The binder covers a patch on a GIY-YIG domain-containing protein from Thalassovita, formed mainly by one face of a helix and the loop that follows it. The patch mixes exposed nonpolar side chains with positively charged ones. All structures and binding effects described here are computational predictions, not experimental measurements.

Target sequence: MKHEDRKAAINAYKDRDPAQGIFAIRCPSEGVIWVGSTKDLDKIKNRIWFTLRMGTTPQKDLQRAWNSQGEDGFEFEELERFDADLIDLAQRRMRKERRDYWLEKFAARPF

Starting minibinder, 69 residues: DFSFLYRMSNEEVERFIRRVMRRLARRRSARARSKRRRLYKLLQALLSATSEEVRELALDAILDILEEN

In silico complex, binder last:
Amino acid sequence: MKHEDRKAAINAYKDRDPAQGIFAIRCPSEGVIWVGSTKDLDKIKNRIWFTLRMGTTPQKDLQRAWNSQGEDGFEFEELERFDADLIDLAQRRMRKERRDYWLEKFAARPF
Amino acid sequence: DFSFLYRMSNEEVERFIRRVMRRLARRRSARARSKRRRLYKLLQALLSATSEEVRELALDAILDILEEN
């Protein structure tokens, strides 16, 4: 994709309502899963990967695993995407409730 | 709400974040030290960014830290 096409796609992306939901970060070699919620599923992977590369992630176990296994040892997964037509209050409740569901289901660590 | 930082120049963001870092330095907890250290790294990334994409990522990460309990 040419640089100009990427910029146009970025601008269109910025003008839309962000999709909220639940995500997982997996480190398969260590058998560990982290689960979190976000107001912006389309941005959250890049934001997390950036903080991991910078060494600034608040989750010390996640940062240690990243430093040990490297970027190629990690996977990002969207677990649940909420209906964007729901009002923000409903989606806020869902972020808490659905994150707790996935945490228990996967015996995951909170992100 | 720290969204006003997106409208600031790099110099204004630096002044604001250094003030937060000074308040954190007066605390004697591991959490405050970690938060201050992470803000410092992200501020340097913001000030040295050569693309708007990297600048936005650094700002996003800074806001996340400021919103931590």
């Amino acid at each position: 994709m040419k640089h100009e096409d990427r910029k146009a796609a970025i601008n269109a992306y910025k003008d839309r309502d962000p999709a909220q939901g639940i995500f997982a970060i997996r480190c398969p070699s260590e058998g560990v899963i982290w689960v979190g919620s976000t107001k912006d599923l389309d941005k959250i992977k890049n934001r997390i990967w950036f903080t991991l590369r910078m060494g600034t992630t608040p989750q010390k176990d996640l940062q240690r695993a990243w430093n040990s296994q490297g970027e190629d040892g990690f996977e990002f997964e969207e677990l649940e995407r909420f209906d964007a037509d729901l009002i923000d209050l409903a989606q806020r409740r869902m972020r808490k409730e659905r994150r707790d569901y996935w945490l228990e289901k996967f015996a995951a660590r909170p992100f | 709400d720290f969204s006003f930082l997106y409208r600031m120049s790099n110099e204004e963001v630096e002044r604001f974040i250094r003030r937060v870092m000074r308040r954190l330095a007066r605390r004697r907890s591991a959490r405050a030290r970690s938060k201050r250290r992470r803000l410092y790294k992200l501020l340097q990334a913001l000030l040295s960014a050569t693309s708007e994409e990297v600048r936005e990522l650094a700002l996003d990460a800074i806001l996340d830290i400021l919103e931590e309990n």

At the outset, the binder's third helix places Arg38, Lys41 and Leu42 against target Thr56, with Arg38 also reaching Pro58, and sets Ala45 against target Met54. From the fourth helix, Leu57 lies across target Asn46, Arg47 and Phe50, and Ala58 meets Phe50. Binder Asp60 and Asp64 form salt bridges with target Arg47, and binder Glu56 with target Lys14. Each mutant is compared with the parent, meaning the best design up to that point.

Should L42V be adopted, the target is predicted to be held about equally tightly. The shorter valine still rests on target Thr56, and binder Ala61 gains a contact with target Phe50. Either aliphatic side chain seems adequate at this third-helix position, and the parent keeps leucine.

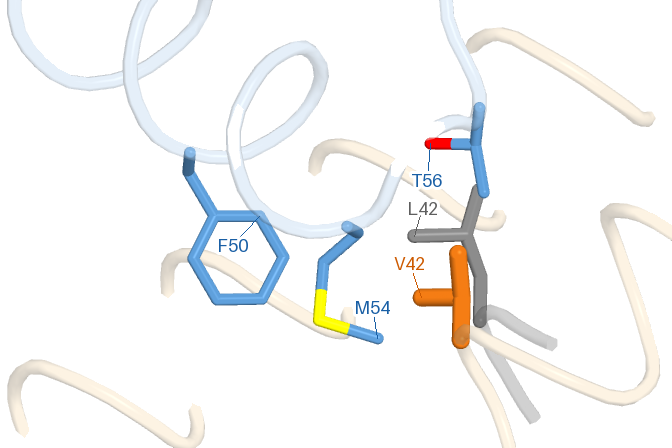
L42V with target Phe50, Met54 and Thr56, showing the old side chain in gray, the new one in orange and target residues in blue. Only one of the repeated predictions is pictured each time, with dashes for its possible hydrogen bonds; the text counts only contacts that most of the models share.

The R7G mutant is modelled to engage the target about as strongly as the parent. Arg7, in the first helix, has no stable target contact, and glycine only grazes target Arg6 and Ile10. The pose shifts and binder Asp60 loses its salt bridge to target Arg47, at no evident net cost. The edit is not retained.

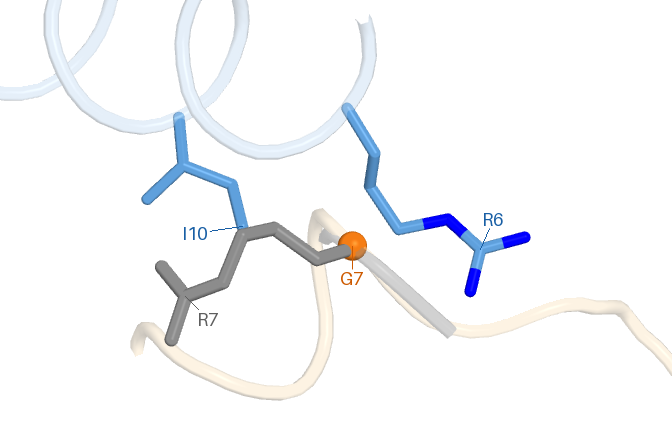
R7G with target Arg6 and Ile10, the old binder superimposed on the new pose.

L57Y weakens the predicted interaction with the target. Tyrosine meets the same target residues as leucine, Asn46, Arg47 and Phe50, but the binder moves. The larger, rigid ring may fit only by displacing the fourth helix, and leucine stays.

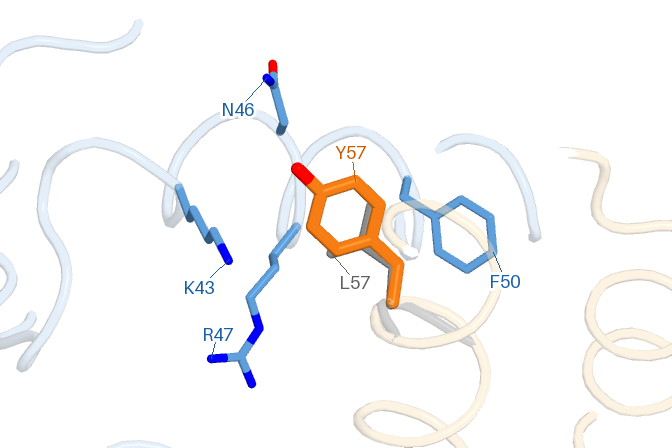
L57Y with target Lys43, Asn46, Arg47 and Phe50, the old binder superimposed on the new pose.

In terms of computed binding, E52D is an improvement over the parent. The edit shortens an acidic side chain in the fourth helix, but neither form touches the target consistently, so the contacts do not explain the gain. This mutant becomes the parent.

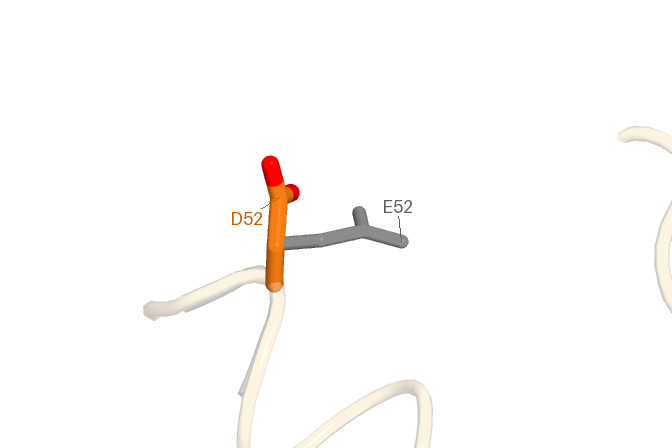
E52D, with no target residue near enough to be drawn.

With A58M in place, predicted binding falls sharply. Ala58 sits directly against target Phe50, whereas the methionine mutant cannot be placed reliably on the target. A space suited to a methyl group probably cannot take the longer chain, and the edit is dropped.

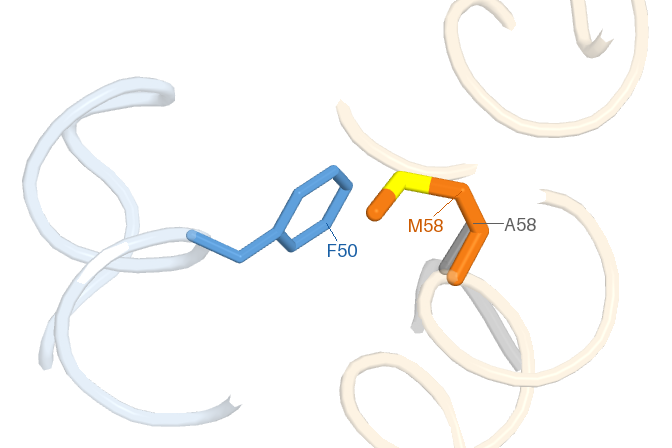
A58M with target Phe50, the mutant superimposed on the earlier design's pose.

Should R38L be adopted, the target is expected to be held far more weakly. Leucine lies against target Thr56 just as arginine does, so that contact alone does not account for the difference. Arginine's reach or charge may matter beside the target loop, and the parent keeps it.

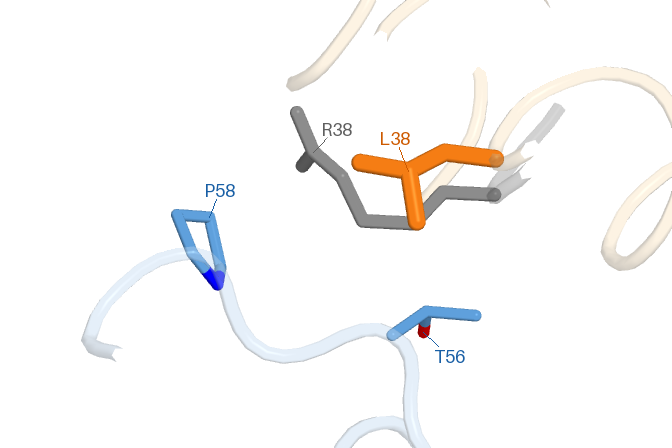
R38L with target Thr56 and Pro58.

The A45W mutant is predicted to engage the target much less strongly than the parent. Alanine faces target Met54 from the third helix, and with tryptophan no dependable binding pose emerges. The bulky indole likely prevents the two surfaces from closing, and the edit is discarded.

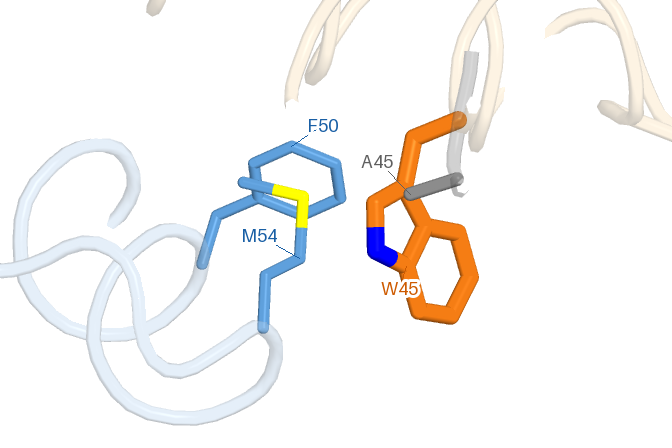
A45W with target Phe50 and Met54.

K41I strengthens the modelled interaction with the target. Lysine contacts only target Thr56, while isoleucine contacts both Thr56 and Met54. A branched, uncharged side chain plausibly fits better where the target's helix gives way to the loop. The edit is carried forward alongside E52D.

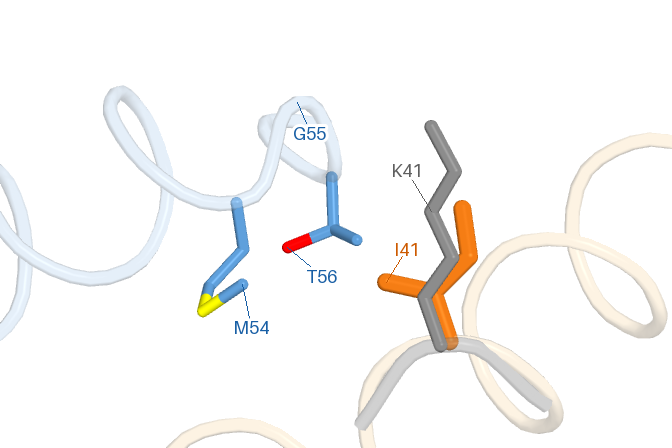
K41I with target Met54, Gly55 and Thr56.

In terms of predicted binding, A45G is neither a clear gain nor a clear loss. In the current parent, Ala45 only brushes target Phe50 and Met54, and glycine keeps a faint contact with Met54. Taken with the tryptophan result, this suggests that smallness matters more here than the methyl group itself. Alanine remains.

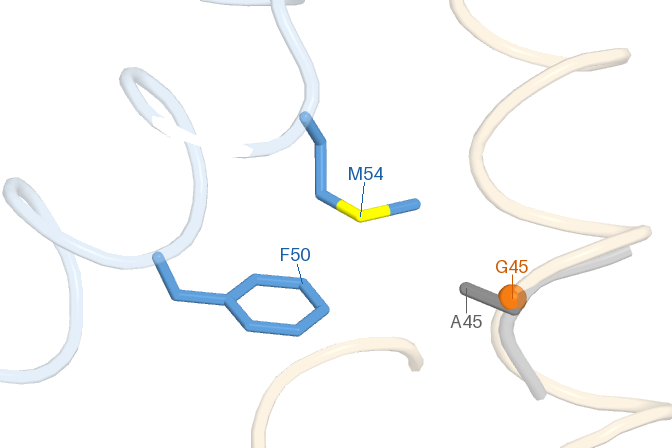
A45G with target Phe50 and Met54.

With E11A in place, computed binding stays roughly level. This second-helix position makes no lasting contact with the target as either glutamate or alanine, so its charge appears dispensable. The parent is unchanged.

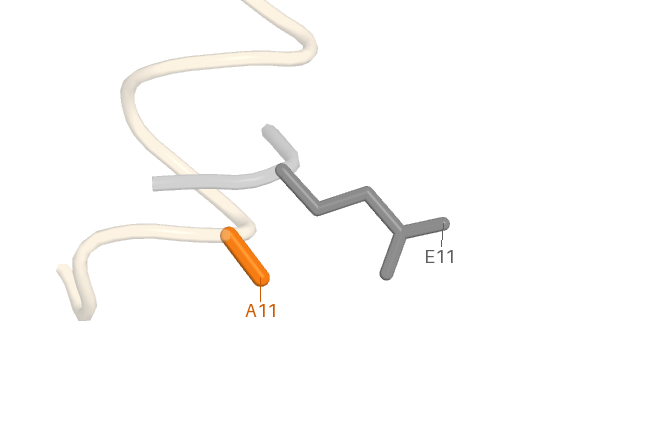
E11A, with no target residue within drawing range.

Should E56I be adopted, the target is predicted to be held about as tightly as before. Binder Glu56 by now pairs with target Lys43, and isoleucine gives up that salt bridge without finding a regular partner. The pair seems to contribute little, as is common for ion pairs exposed to water. Glutamate is kept.

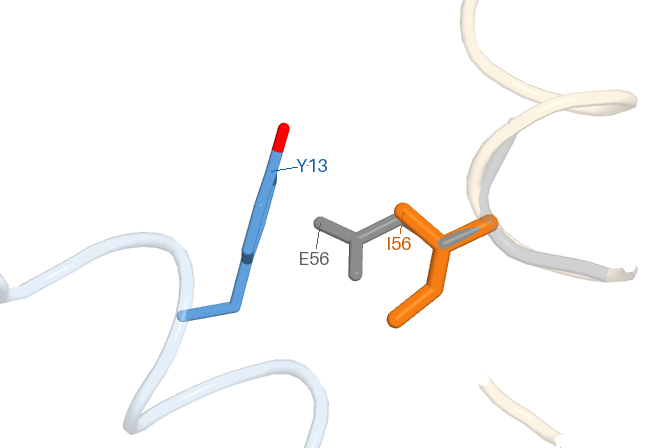
E56I with target Tyr13, the old binder superimposed on the new pose.

The E67G mutant is expected to engage the target about as strongly as the parent. Neither residue makes a persistent target contact. Glycine tends to loosen helices, but this may matter little so near the binder's C terminus. The edit is not taken up.

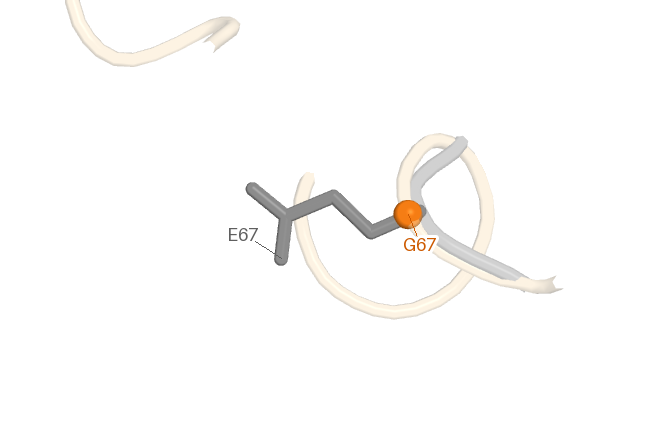
E67G, with no target residue close enough to appear.

L57F greatly weakens the predicted interaction. Leucine's fit against target Asn46, Arg47 and Phe50 gives way to a complex with no well-defined pose. Since phenylalanine and tyrosine both fare worse, the difficulty probably lies in the aromatic ring and not in tyrosine's hydroxyl. Leucine again stays.

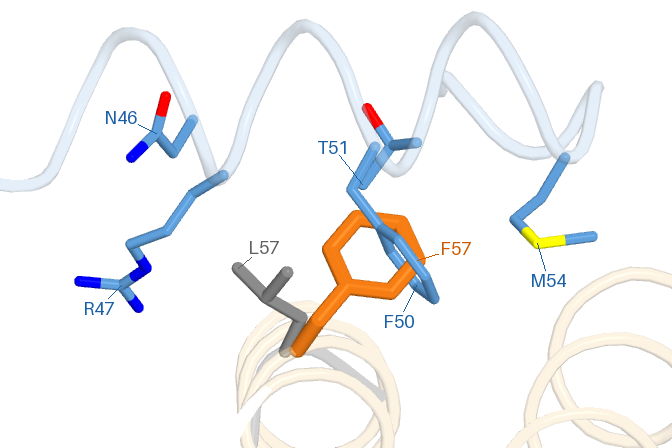
L57F with target Asn46, Arg47, Phe50, Thr51 and Met54, the mutant superimposed on the earlier design's pose.

In terms of modelled binding, S34D is an advance on the parent. Ser34, in the third helix, has no regular partner on the target, whereas aspartate forms a salt bridge with target Lys60. Binder Arg37 and Arg38 also come close to that lysine, and the new negative charge may offset their repulsion. The edit joins E52D and K41I in the parent.

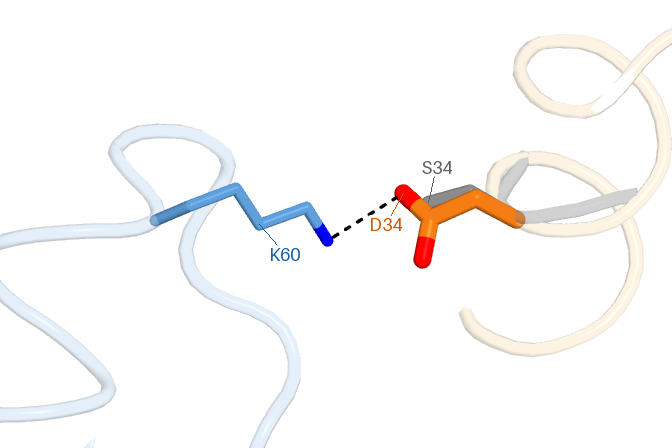
S34D with target Lys60, the old binder superimposed on the new pose.

With R37L in place, predicted binding holds about steady. Leucine gives up arginine's hydrogen bond to the backbone of target Gly55, but also removes a positive charge from the vicinity of target Lys60, while binder Ala45 settles against target Met54. These effects may cancel, and arginine is retained.

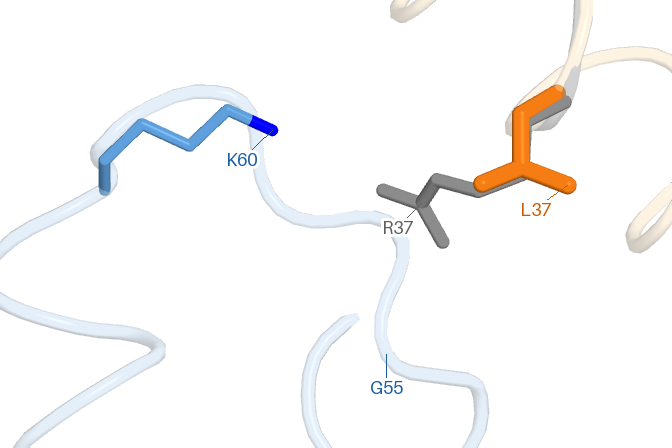
R37L with target Gly55 and Lys60.

Should I41T be adopted, the computed hold on the target is about the same. Threonine preserves the contacts with target Met54 and Thr56, although binder Leu57 loses touch with target Asn46. Both threonine and isoleucine branch at the beta carbon, so shape may count for more here than strict hydrophobicity. Isoleucine remains.

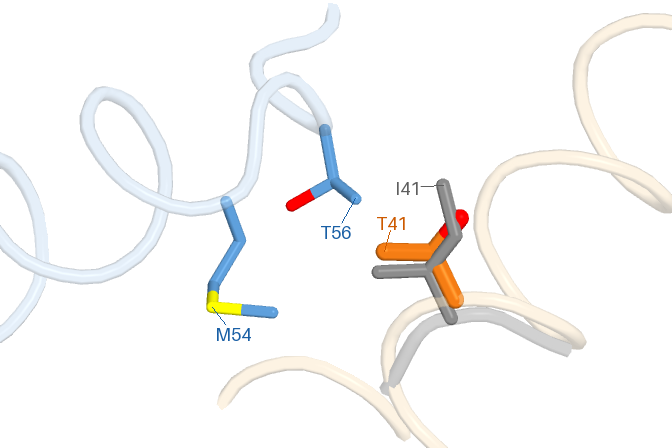
I41T with target Met54 and Thr56.

The A58M mutant, now built on the updated parent, is predicted to engage the target far less strongly than that parent. Once more, replacing the alanine against target Phe50 leaves no trustworthy pose. The gains made elsewhere apparently do not relieve the crowding, and the edit is dropped.

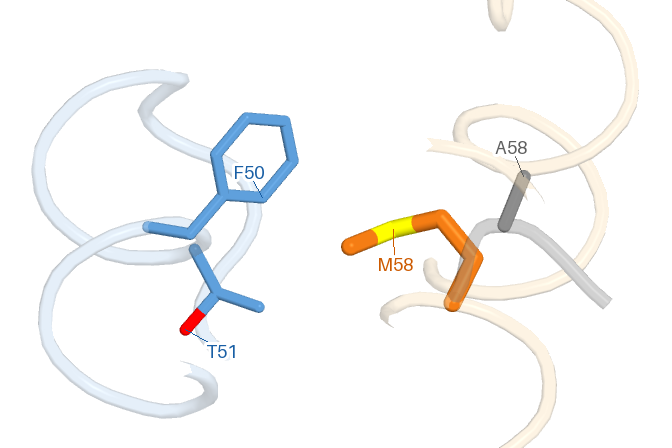
A58M with target Phe50 and Thr51.

R38N severely weakens the modelled interaction. Asparagine keeps the contact with target Thr56 and adds a hydrogen bond to its backbone, binder Ala61 meets target Phe50, and neither position 37 nor 38 now puts a positive charge near target Lys60. These seemingly favorable changes do not explain the loss. As with leucine, the missing length or charge of arginine may be responsible, and Arg38 stays.

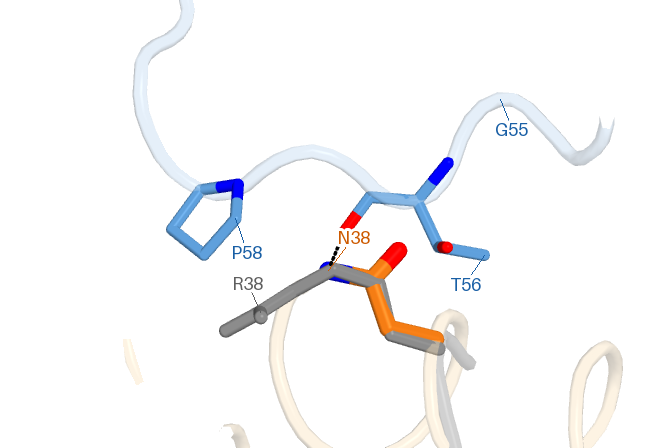
R38N with target Gly55, Thr56 and Pro58.

In terms of expected binding, D60E is essentially even with the parent. Glutamate, like aspartate, lies against target Arg47 and forms a salt bridge with it. The flexible arginine presumably accommodates either length, and aspartate is kept.

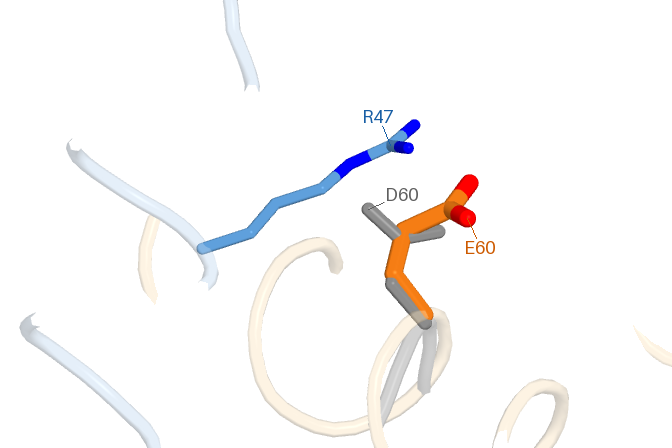
D60E with target Arg47.

The best design overall carries S34D, K41I and E52D. Its interface is modelled with confidence, and it is predicted to bind far better than the starting design.

Final sequence: DFSFLYRMSNEEVERFIRRVMRRLARRRSARARDKRRRLYILLQALLSATSDEVRELALDAILDILEEN

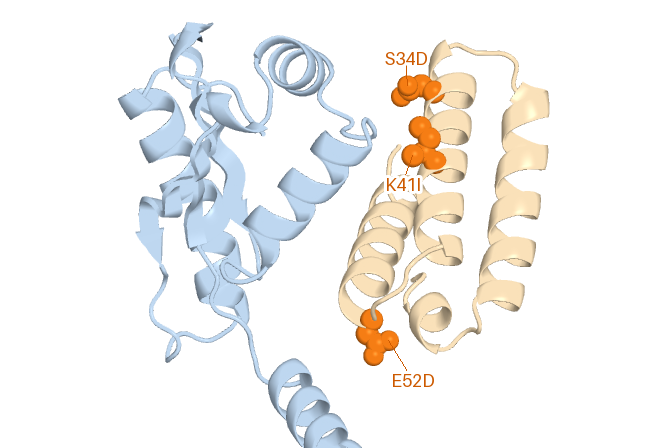
The final complex, with the target in pale blue, the binder in pale orange and side chains that differ from the start as orange spheres.

The predictions favor a binder that fits closely around target Phe50, Met54 and Thr56. On the fourth helix, they favor leucine at position 57, across target Asn46, Arg47 and Phe50, and alanine at 58. On the third, they favor arginine at 38 and leucine or valine at 42 against target Thr56, isoleucine or threonine at 41 to span Met54 and Thr56, and alanine or glycine at 45.

Around this core, the predictions favor aspartate at binder position 34 opposite target Lys60, and accept either acid at 60 opposite target Arg47. Aspartate is also preferred at 52, for no reason visible in the contacts. The polar contacts of binder Arg37 and Glu56 can each be given up with little predicted effect, as can the side chains at 7, 11 and 67. The changes to avoid are aromatic rings at 57, added bulk at 45 or 58, and shorter, neutral replacements for Arg38.